Antibody Fv design against an Algoriphagus HPt domain-containing protein

The target is an HPt domain-containing protein from Algoriphagus, possibly just one domain of it: MTNNYPELHQRIAEMSEGDDDFKMELTMAIYNGLQELLQKYQEGHQEQDQVKIQQIRHKVKPTIAMFEFDDLAESLASGKEILESVGFGDQFTSHAEQFLNLVRKAITEVEYLTK

The starting Fv, numbered sequentially along each chain (H: heavy, L: light, no prefix for target residues): VH: QVQLTESGPGLVAPSQSLSITCTVSGFSLSRRGVHWVRQPPGKGLEWLVVIWINGITGYNSALKSRLSISKDNSKSQVFLKMNSLQTDDTAMYYCARAHTMDYWGQGTTLTVSS VL: DIELTQSPATLSVTPGDSVSLSCRASQSVGTSLHWYQQKSHESPRLLIKYASKLMSGIPSRFSGSGSGTDFTLSINSVETEDFGMYFCQQSSIFTSTFGGGTKLEIK

The two are predicted to dock like this:
Amino acid sequence: MTNNYPELHQRIAEMSEGDDDFKMELTMAIYNGLQELLQKYQEGHQEQDQVKIQQIRHKVKPTIAMFEFDDLAESLASGKEILESVGFGDQFTSHAEQFLNLVRKAITEVEYLTK
Amino acid sequence: QVQLTESGPGLVAPSQSLSITCTVSGFSLSRRGVHWVRQPPGKGLEWLVVIWINGITGYNSALKSRLSISKDNSKSQVFLKMNSLQTDDTAMYYCARAHTMDYWGQGTTLTVSS
Amino acid sequence: DIELTQSPATLSVTPGDSVSLSCRASQSVGTSLHWYQQKSHESPRLLIKYASKLMSGIPSRFSGSGSGTDFTLSINSVETEDFGMYFCQQSSIFTSTFGGGTKLEIK
């Protein structure tokens, strides 16, 4: 398993200050947020629903920033730029495919921390 | 040894802005977030806002348009600003260490009165 | 937004009585619910975190239970220093809500 987020475990641990309940709460919040991101972004693309894409982007940004998912942040910014300039089409489809793969990798790494 | 202390103006006229400072000691703002909570006289606790270690914030949705929060880690200070004050903003204002609110300041009273 | 409903609003008891205070959430909060005590002219004090974890220094007569939407703070054999306000609080990283409070007063 690649370790795309080598500091994620430590950042969660520092924020939780040795409280195992808070640590699990944080880990599950990240996991659930990324799962929702995967679902809603894919639905928004399939439905050509720019509002749904905007809503999930806005909802997930604080979590992505707090836990330094920098690759997701860059890809979200690129997707926003594509939608605002040219809309749905081949360029956005290529972006979405790559983005959702990054989200799946992030989910896998966070899921490992739930065990 | 963890300590939080609020300081503010005490009395403010309606329509003006509030600025309150929370000064912390015994922990670092680079490792812990801070909440603001208020309590009108004789009433319950109302959560206002949180600022986390990387500057990410969360706001009470009903008050978001009037609130802002910031911090200076090097000064161990968190700043609350509230615009367009009205008489029902009269309350005790507390800062508390996030998460869970295990340490609270003594509070500072704000009275909004003409 | 999550609403927390505390009941009763006021509970009048004699020292030595055992009591239960209720907090109900409008949607599931798992175990992310915390209890605070506030005595007159004091700041709130965290009693119980995560529904049932008693904070260090809090007397063992305090206990908490529940998960999801229904939560209870219990005080076994109330002492005179226990009178005051009790608040429940739900937390997440980006939002929080307090219940309206229960006043525990001497009968």

All structures and binding outcomes here are computed, not measured.

1. L:Y50→R/L:I93→K. In CDR-L2, L:Y50 lies against D21 and F22 and hydrogen-bonds to E25, while L:I93 in CDR-L3 touches L26 and M66. The mutant is a far poorer predicted binder than the starting design. The model cannot place it reliably, so its contacts are unknown. Arginine might seem to suit the nearby acids, but losing the ring and putting lysine against a greasy patch could both be costly.

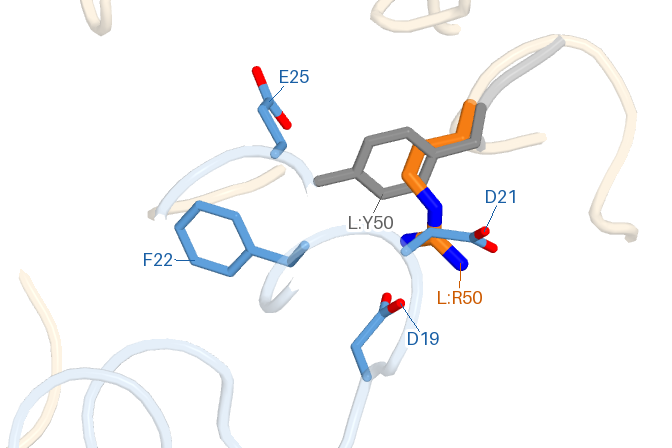
L:Y50→R, overlaid on the earlier design's pose near D19, D21, F22 and E25, with the old side chain gray, the new one orange and target residues blue. Dashes in these pictures mark polar contacts in a single prediction; the text goes by what most predictions agree on, which may be fewer bonds.

2. L:Y50→D/L:I93→M. The same tyrosine and isoleucine are replaced, at D21/F22/E25 and L26/M66 respectively. By the model, binding becomes much less likely, again with no dependable pose. Methionine keeps its position hydrophobic, so the likelier culprit is aspartate, which would face the negative charges of D21 and E25.

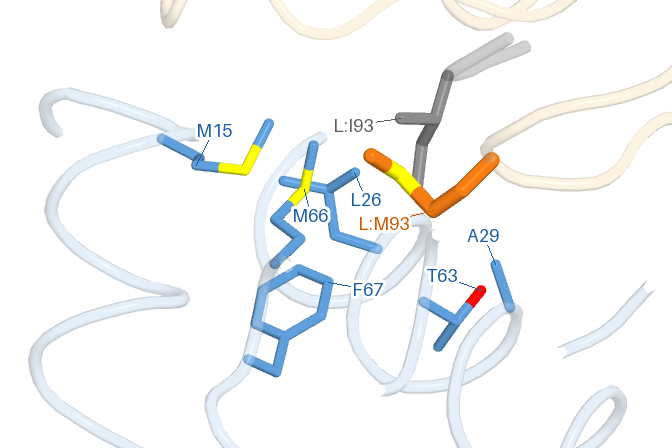
L:I93→M with M15, L26, A29, T63, M66 and F67.

3. H:R31→K/L:Y50→I/L:S91→R. Besides the tyrosine on D21, F22 and E25, this changes H:R31 in CDR-H1, which grazes E17, and L:S91 in CDR-L3, which grazes E25. The result is a much poorer predicted binder whose placement is uncertain. Isoleucine cannot supply tyrosine's hydrogen bond, though the other changes may share the blame.

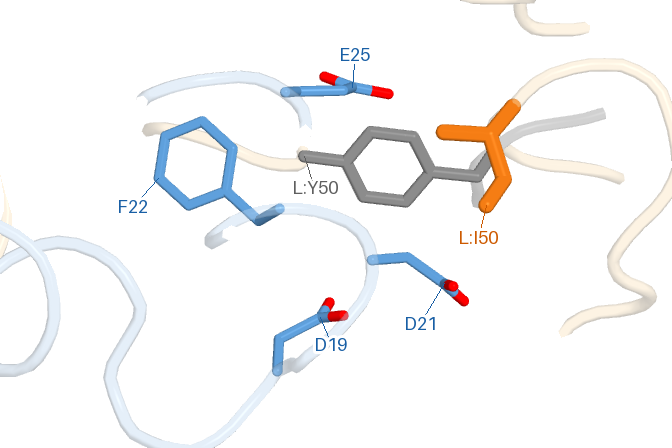
L:Y50→I beside D19, D21, F22 and E25.

4. L:S32→D/L:S91→A/L:F94→E. L:S32 in CDR-L1 hydrogen-bonds to E25, L:S91 sits at that residue's edge, and L:F94 in CDR-L3 rests on P62. The model makes this mutant far less likely to bind and settles on no convincing pose. Plausibly, aspartate repels E25 and glutamate is a poor substitute for a ring against proline.

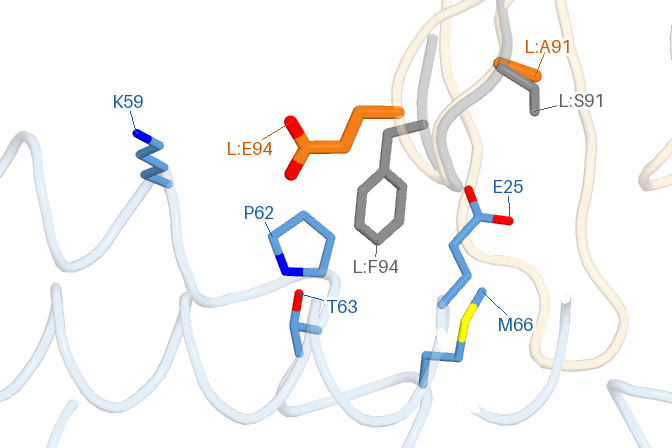
L:F94→E and L:S91→A, overlaid on the earlier design's pose, with E25, K59, P62, T63 and M66.

5. L:S32→G/L:I93→P. The serine bonds to E25, and the isoleucine covers L26 and M66. This pair gives a poorer predicted binder, so the starting design stays ahead. Proline keeps both hydrophobic partners and adds A29, but glycine makes no lasting contact. The missing hydrogen bond, or altered backbone flexibility in either loop, may explain the drop.

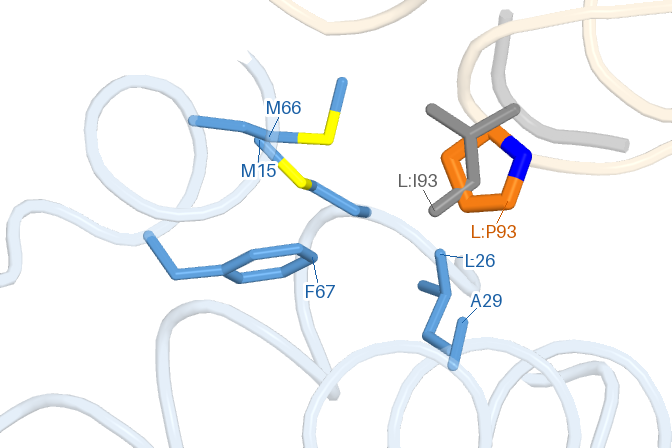
L:I93→P among M15, L26, A29, M66 and F67.

6. H:R32→Y/H:N54→F/H:I56→V. H:R32 in CDR-H1 forms a salt bridge with E17, on a target loop. In CDR-H2, H:N54 hydrogen-bonds to the A65 backbone and H:I56 touches P62, A65 and M66. The mutant is more likely to bind, by the model, and becomes the best design so far. Tyrosine still leans on E17, phenylalanine lies against R11, valine keeps M66, and H:H99 gains a backbone hydrogen bond with E17. An aromatic face suits arginine's flat, charged group, which may help, although no change is tested alone.

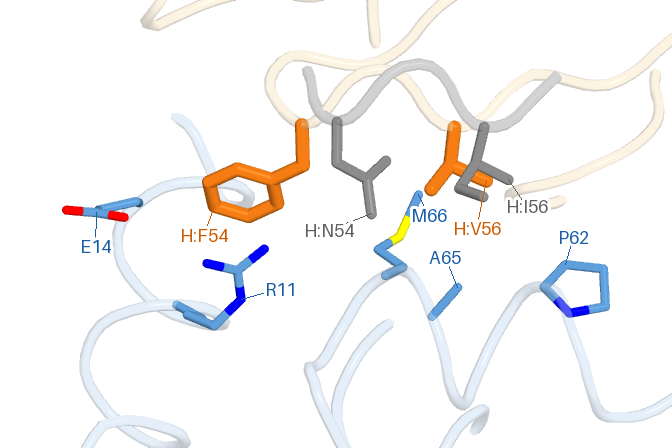
H:N54→F and H:I56→V with R11, E14, P62, A65 and M66.

7. H:G33→A/L:T95→S. H:G33 only brushes E17, and L:T95 has no consistent target contact. Together the changes make a better predicted binder, and both are carried forward. H:A33 makes a backbone hydrogen bond with E17, while L:S95 remains out of contact. Alanine may steady CDR-H1 in a useful shape, but an indirect effect of the serine is possible.

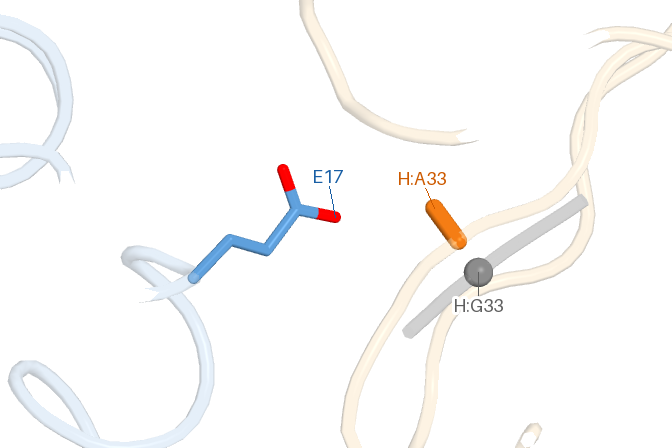
H:G33→A next to E17.

8. L:S32→L/L:Y50→G/L:I93→A. The serine and tyrosine both hydrogen-bond to E25, the tyrosine also covers D21 and F22, and the isoleucine meets L26 and M66. By the model, this is less likely to bind than the best design so far. Leucine reaches F22 and E25, but glycine loses contact, alanine no longer reaches the hydrophobic pair, and the L:K49 salt bridge to D19 goes. New contacts from H:H99 and L:F94 apparently cannot compensate for so much lost side chain.

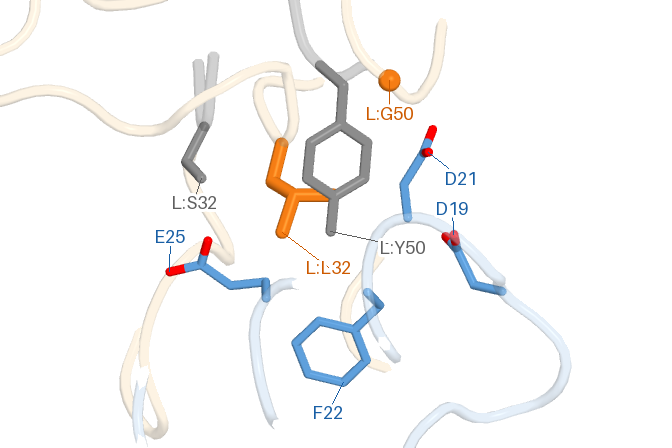
L:Y50→G and L:S32→L near D19, D21, F22 and E25.

9. H:A33→G/H:F54→N/L:S95→T. Each position returns to its starting residue: H:A33 has the backbone bond with E17, H:F54 lies on R11, and L:S95 is out of contact. The mutant is a far poorer predicted binder. Glycine loses the bond, and asparagine contacts and hydrogen-bonds to M66 instead of covering R11. This supports keeping the reverted residues as a group, without ranking them.

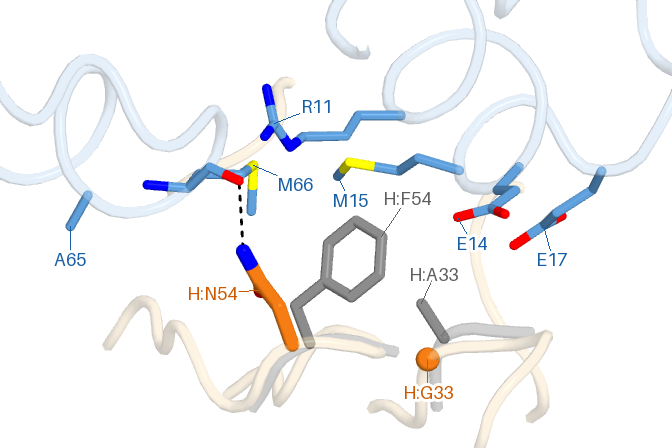
H:F54→N and H:A33→G with R11, E14, M15, E17, A65 and M66.

10. H:F54→E/L:Y50→K. This replaces the rings that sit on R11 and on D21, F22 and E25. Binding is less likely, by the model. Lysine does form a salt bridge with E25, but no longer covers D21 or F22, and glutamate touches M66 without pairing with R11. Opposite charge seems an inadequate substitute for aromatic packing at one or both sites.

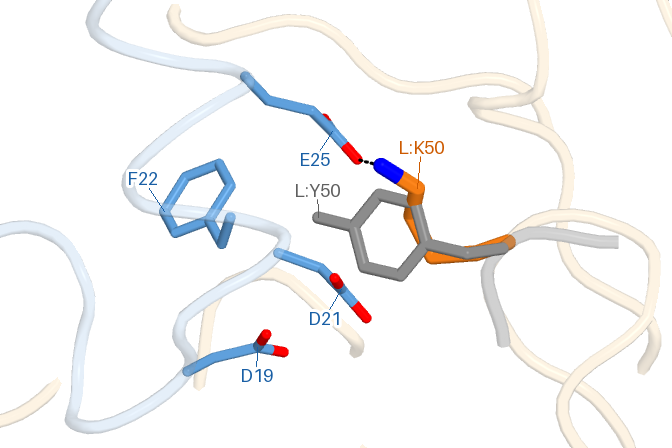
L:Y50→K facing D19, D21, F22 and E25.

11. H:I53→V/L:S32→Y/L:K53→R. H:I53 in CDR-H2 touches E14, L:S32 bonds to E25, and L:K53 in CDR-L2 forms a salt bridge with D21. The combination is a poorer predicted binder. Arginine keeps the bridge, but valine hardly reaches E14 and M15. The new tyrosine lies against E25, while L:Y50 gives up F22 and its E25 bond and bonds to D19, perhaps pushed aside by its bulkier neighbour.

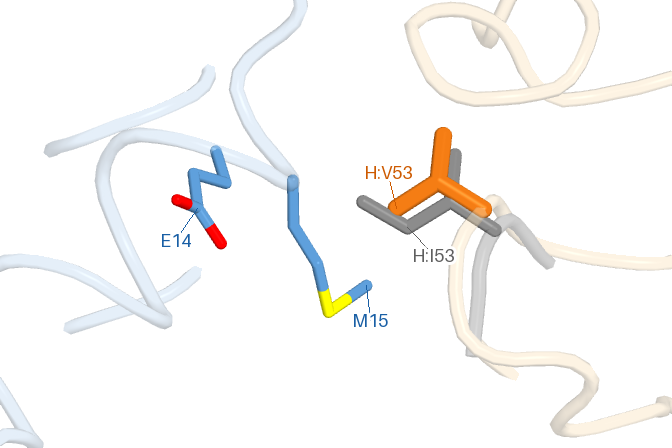
H:I53→V beside E14 and M15.

12. H:R31→L/H:I53→L/L:F94→Y. H:R31 skims E14 and E17, H:I53 meets E14, and L:F94 now covers both P62 and M66. The model rates this mutant less likely to bind. H:L31 stays peripheral, H:L53 adds M15, and tyrosine keeps P62 while trading M66 for hydrogen bonds with T63. The contacts do not clearly explain the decline, although removing a positive charge near two glutamates could contribute.

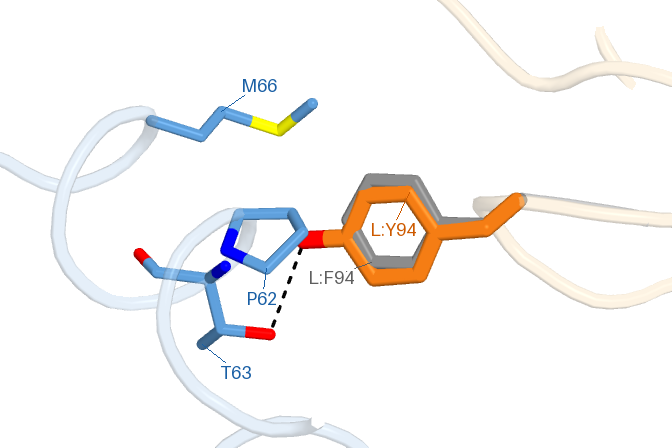
L:F94→Y with P62, T63 and M66.

13. H:F54→W/H:A98→L/L:F94→L. The phenylalanines sit on R11 and on P62/M66, respectively, and H:A98 in CDR-H3 is just within reach of E17. A much poorer predicted binder results. Tryptophan spreads over R11, M15 and M66, and H:L98 meets E17, but L:L94 loses M66 and L:Y50 stops packing against E25. The larger ring may shift the fit, or the smaller leucine may leave a gap.

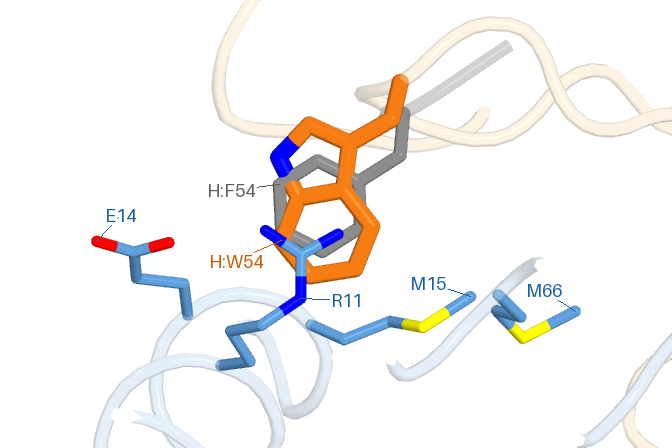
H:F54→W against R11, E14, M15 and M66.

14. H:I53→A/L:S32→A/L:F94→W. The old residues provide packing on E14, a hydrogen bond to E25, and cover for P62 and M66, in that order. This mutant is less likely to bind, by the model. The alanines largely lose their partners. Tryptophan keeps P62 and M66, but H:W52 comes off M66, which suggests crowding around that methionine.

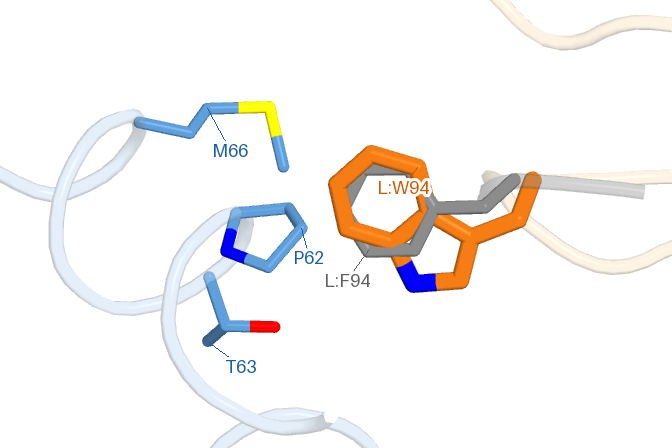
L:F94→W over P62, T63 and M66.

15. H:I53→E/L:S32→F/L:S91→D. H:I53 rests on E14, L:S32 bonds to E25, and L:S91 lies at its fringe. The model finds binding far less likely. Glutamate lands close to the like-charged E17, aspartate makes no stable contact, and phenylalanine presses on E25. L:Y50 and H:H99 lose their E25 hydrogen bonds, although L:T31 gains one. Adding acids against an acidic surface is a probable cause.

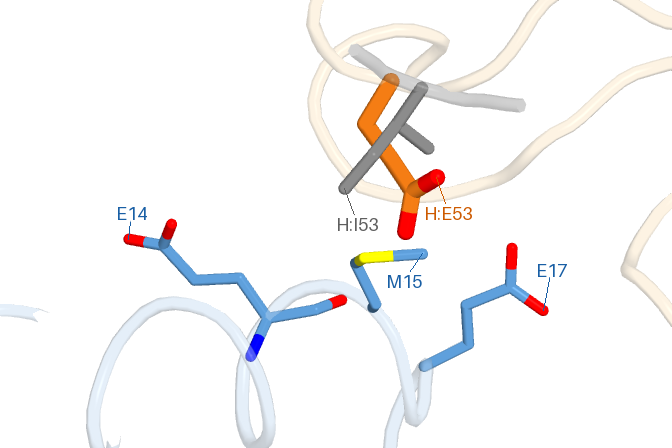
H:I53→E near E14, M15 and E17.

16. H:A98→L/L:S91→L/L:I93→M. H:A98 and L:S91 make only glancing contact with E17 and E25, respectively, while L:I93 touches L26 and M66. This is a better predicted binder and becomes the best design so far. Methionine reaches L26, A29 and F67, while neither leucine makes substantial contact. H:V56 picks up P62 and A65, and H:T100 bonds to E17 as H:A33 and H:H99 lose their backbone bonds there. Flexible methionine may fit the hydrophobic patch better, and the leucines may reshape their loops. H:L98 and L:M93 also appeared in mutants 13 and 2, so those setbacks probably depended on the accompanying changes.

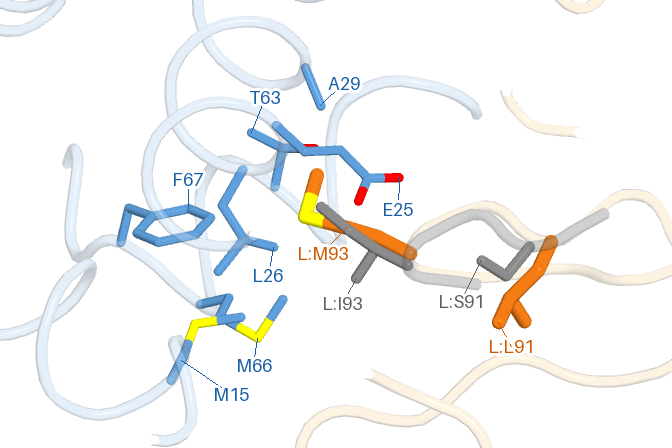
L:I93→M and L:S91→L with M15, E25, L26, A29, T63, M66 and F67.

17. H:W52→Y/H:V56→T/H:R97→Y. In CDR-H2, H:W52 spans M15, F22 and M66, and H:V56 spans P62, A65 and M66. H:R97 in CDR-H3 just brushes E17. By the model, the mutant is less likely to bind. H:Y52 loses F22, threonine keeps only M66, and H:Y97 is out of contact. The backbone bonds with E17 return, but H:T100 loses E17 and D19. Smaller or more polar side chains probably cover the hydrophobic surface less well.

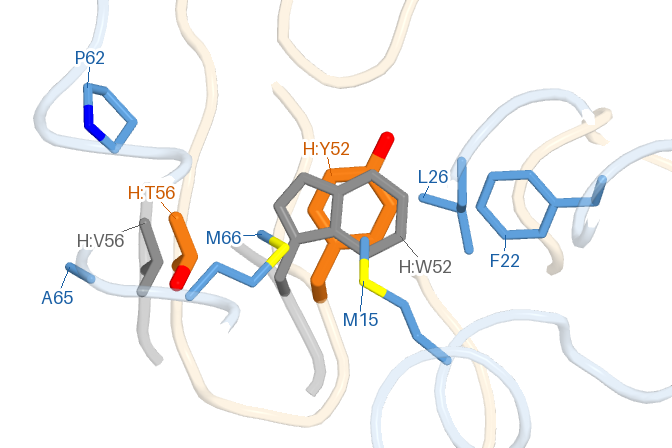
H:W52→Y and H:V56→T with M15, F22, L26, P62, A65 and M66.

The best design overall is mutant 16, a far better predicted binder than the start, with a confidently modelled interface. It carries H:R32→Y/H:G33→A/H:N54→F/H:I56→V/H:A98→L/L:S91→L/L:I93→M/L:T95→S: VH: QVQLTESGPGLVAPSQSLSITCTVSGFSLSRYAVHWVRQPPGKGLEWLVVIWIFGVTGYNSALKSRLSISKDNSKSQVFLKMNSLQTDDTAMYYCARLHTMDYWGQGTTLTVSS VL: DIELTQSPATLSVTPGDSVSLSCRASQSVGTSLHWYQQKSHESPRLLIKYASKLMSGIPSRFSGSGSGTDFTLSINSVETEDFGMYFCQQLSMFSSTFGGGTKLEIK

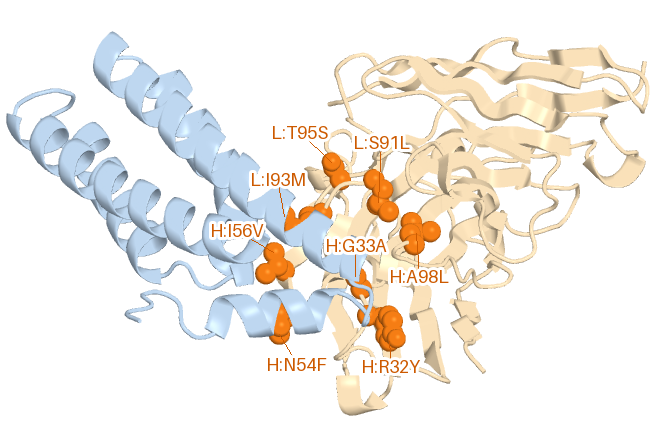
The whole final complex, with the target pale blue, the binder pale orange and side chains that differ from the start as orange spheres.

Since every mutant combines changes, preferences at single positions are inferences. The predictions favor hydrophobic cover for the target's helices: H:W52 on M15, F22 and M66, H:V56 on P62, A65 and M66, L:M93 on L26, A29 and F67, and L:F94 on P62, T63 and M66. Alongside these, they favor an aliphatic H:I53 on E14 and M15, and an aromatic H:F54 reaching R11.

On the acidic side, they favor packing combined with polar contacts: H:Y32 and the hydrogen-bonding H:T100 at E17, H:H99 on neighbouring F22, L:Y50 at E25, and a positive L:K53 at D21. They disfavor new acids near E17 or E25, charges on the hydrophobic patch, and trimming contact residues to glycine or alanine. Every mutant that replaces L:Y50, L:S32, L:F94 or H:I53 is a poorer predicted binder, even when it adds a salt bridge or a larger ring.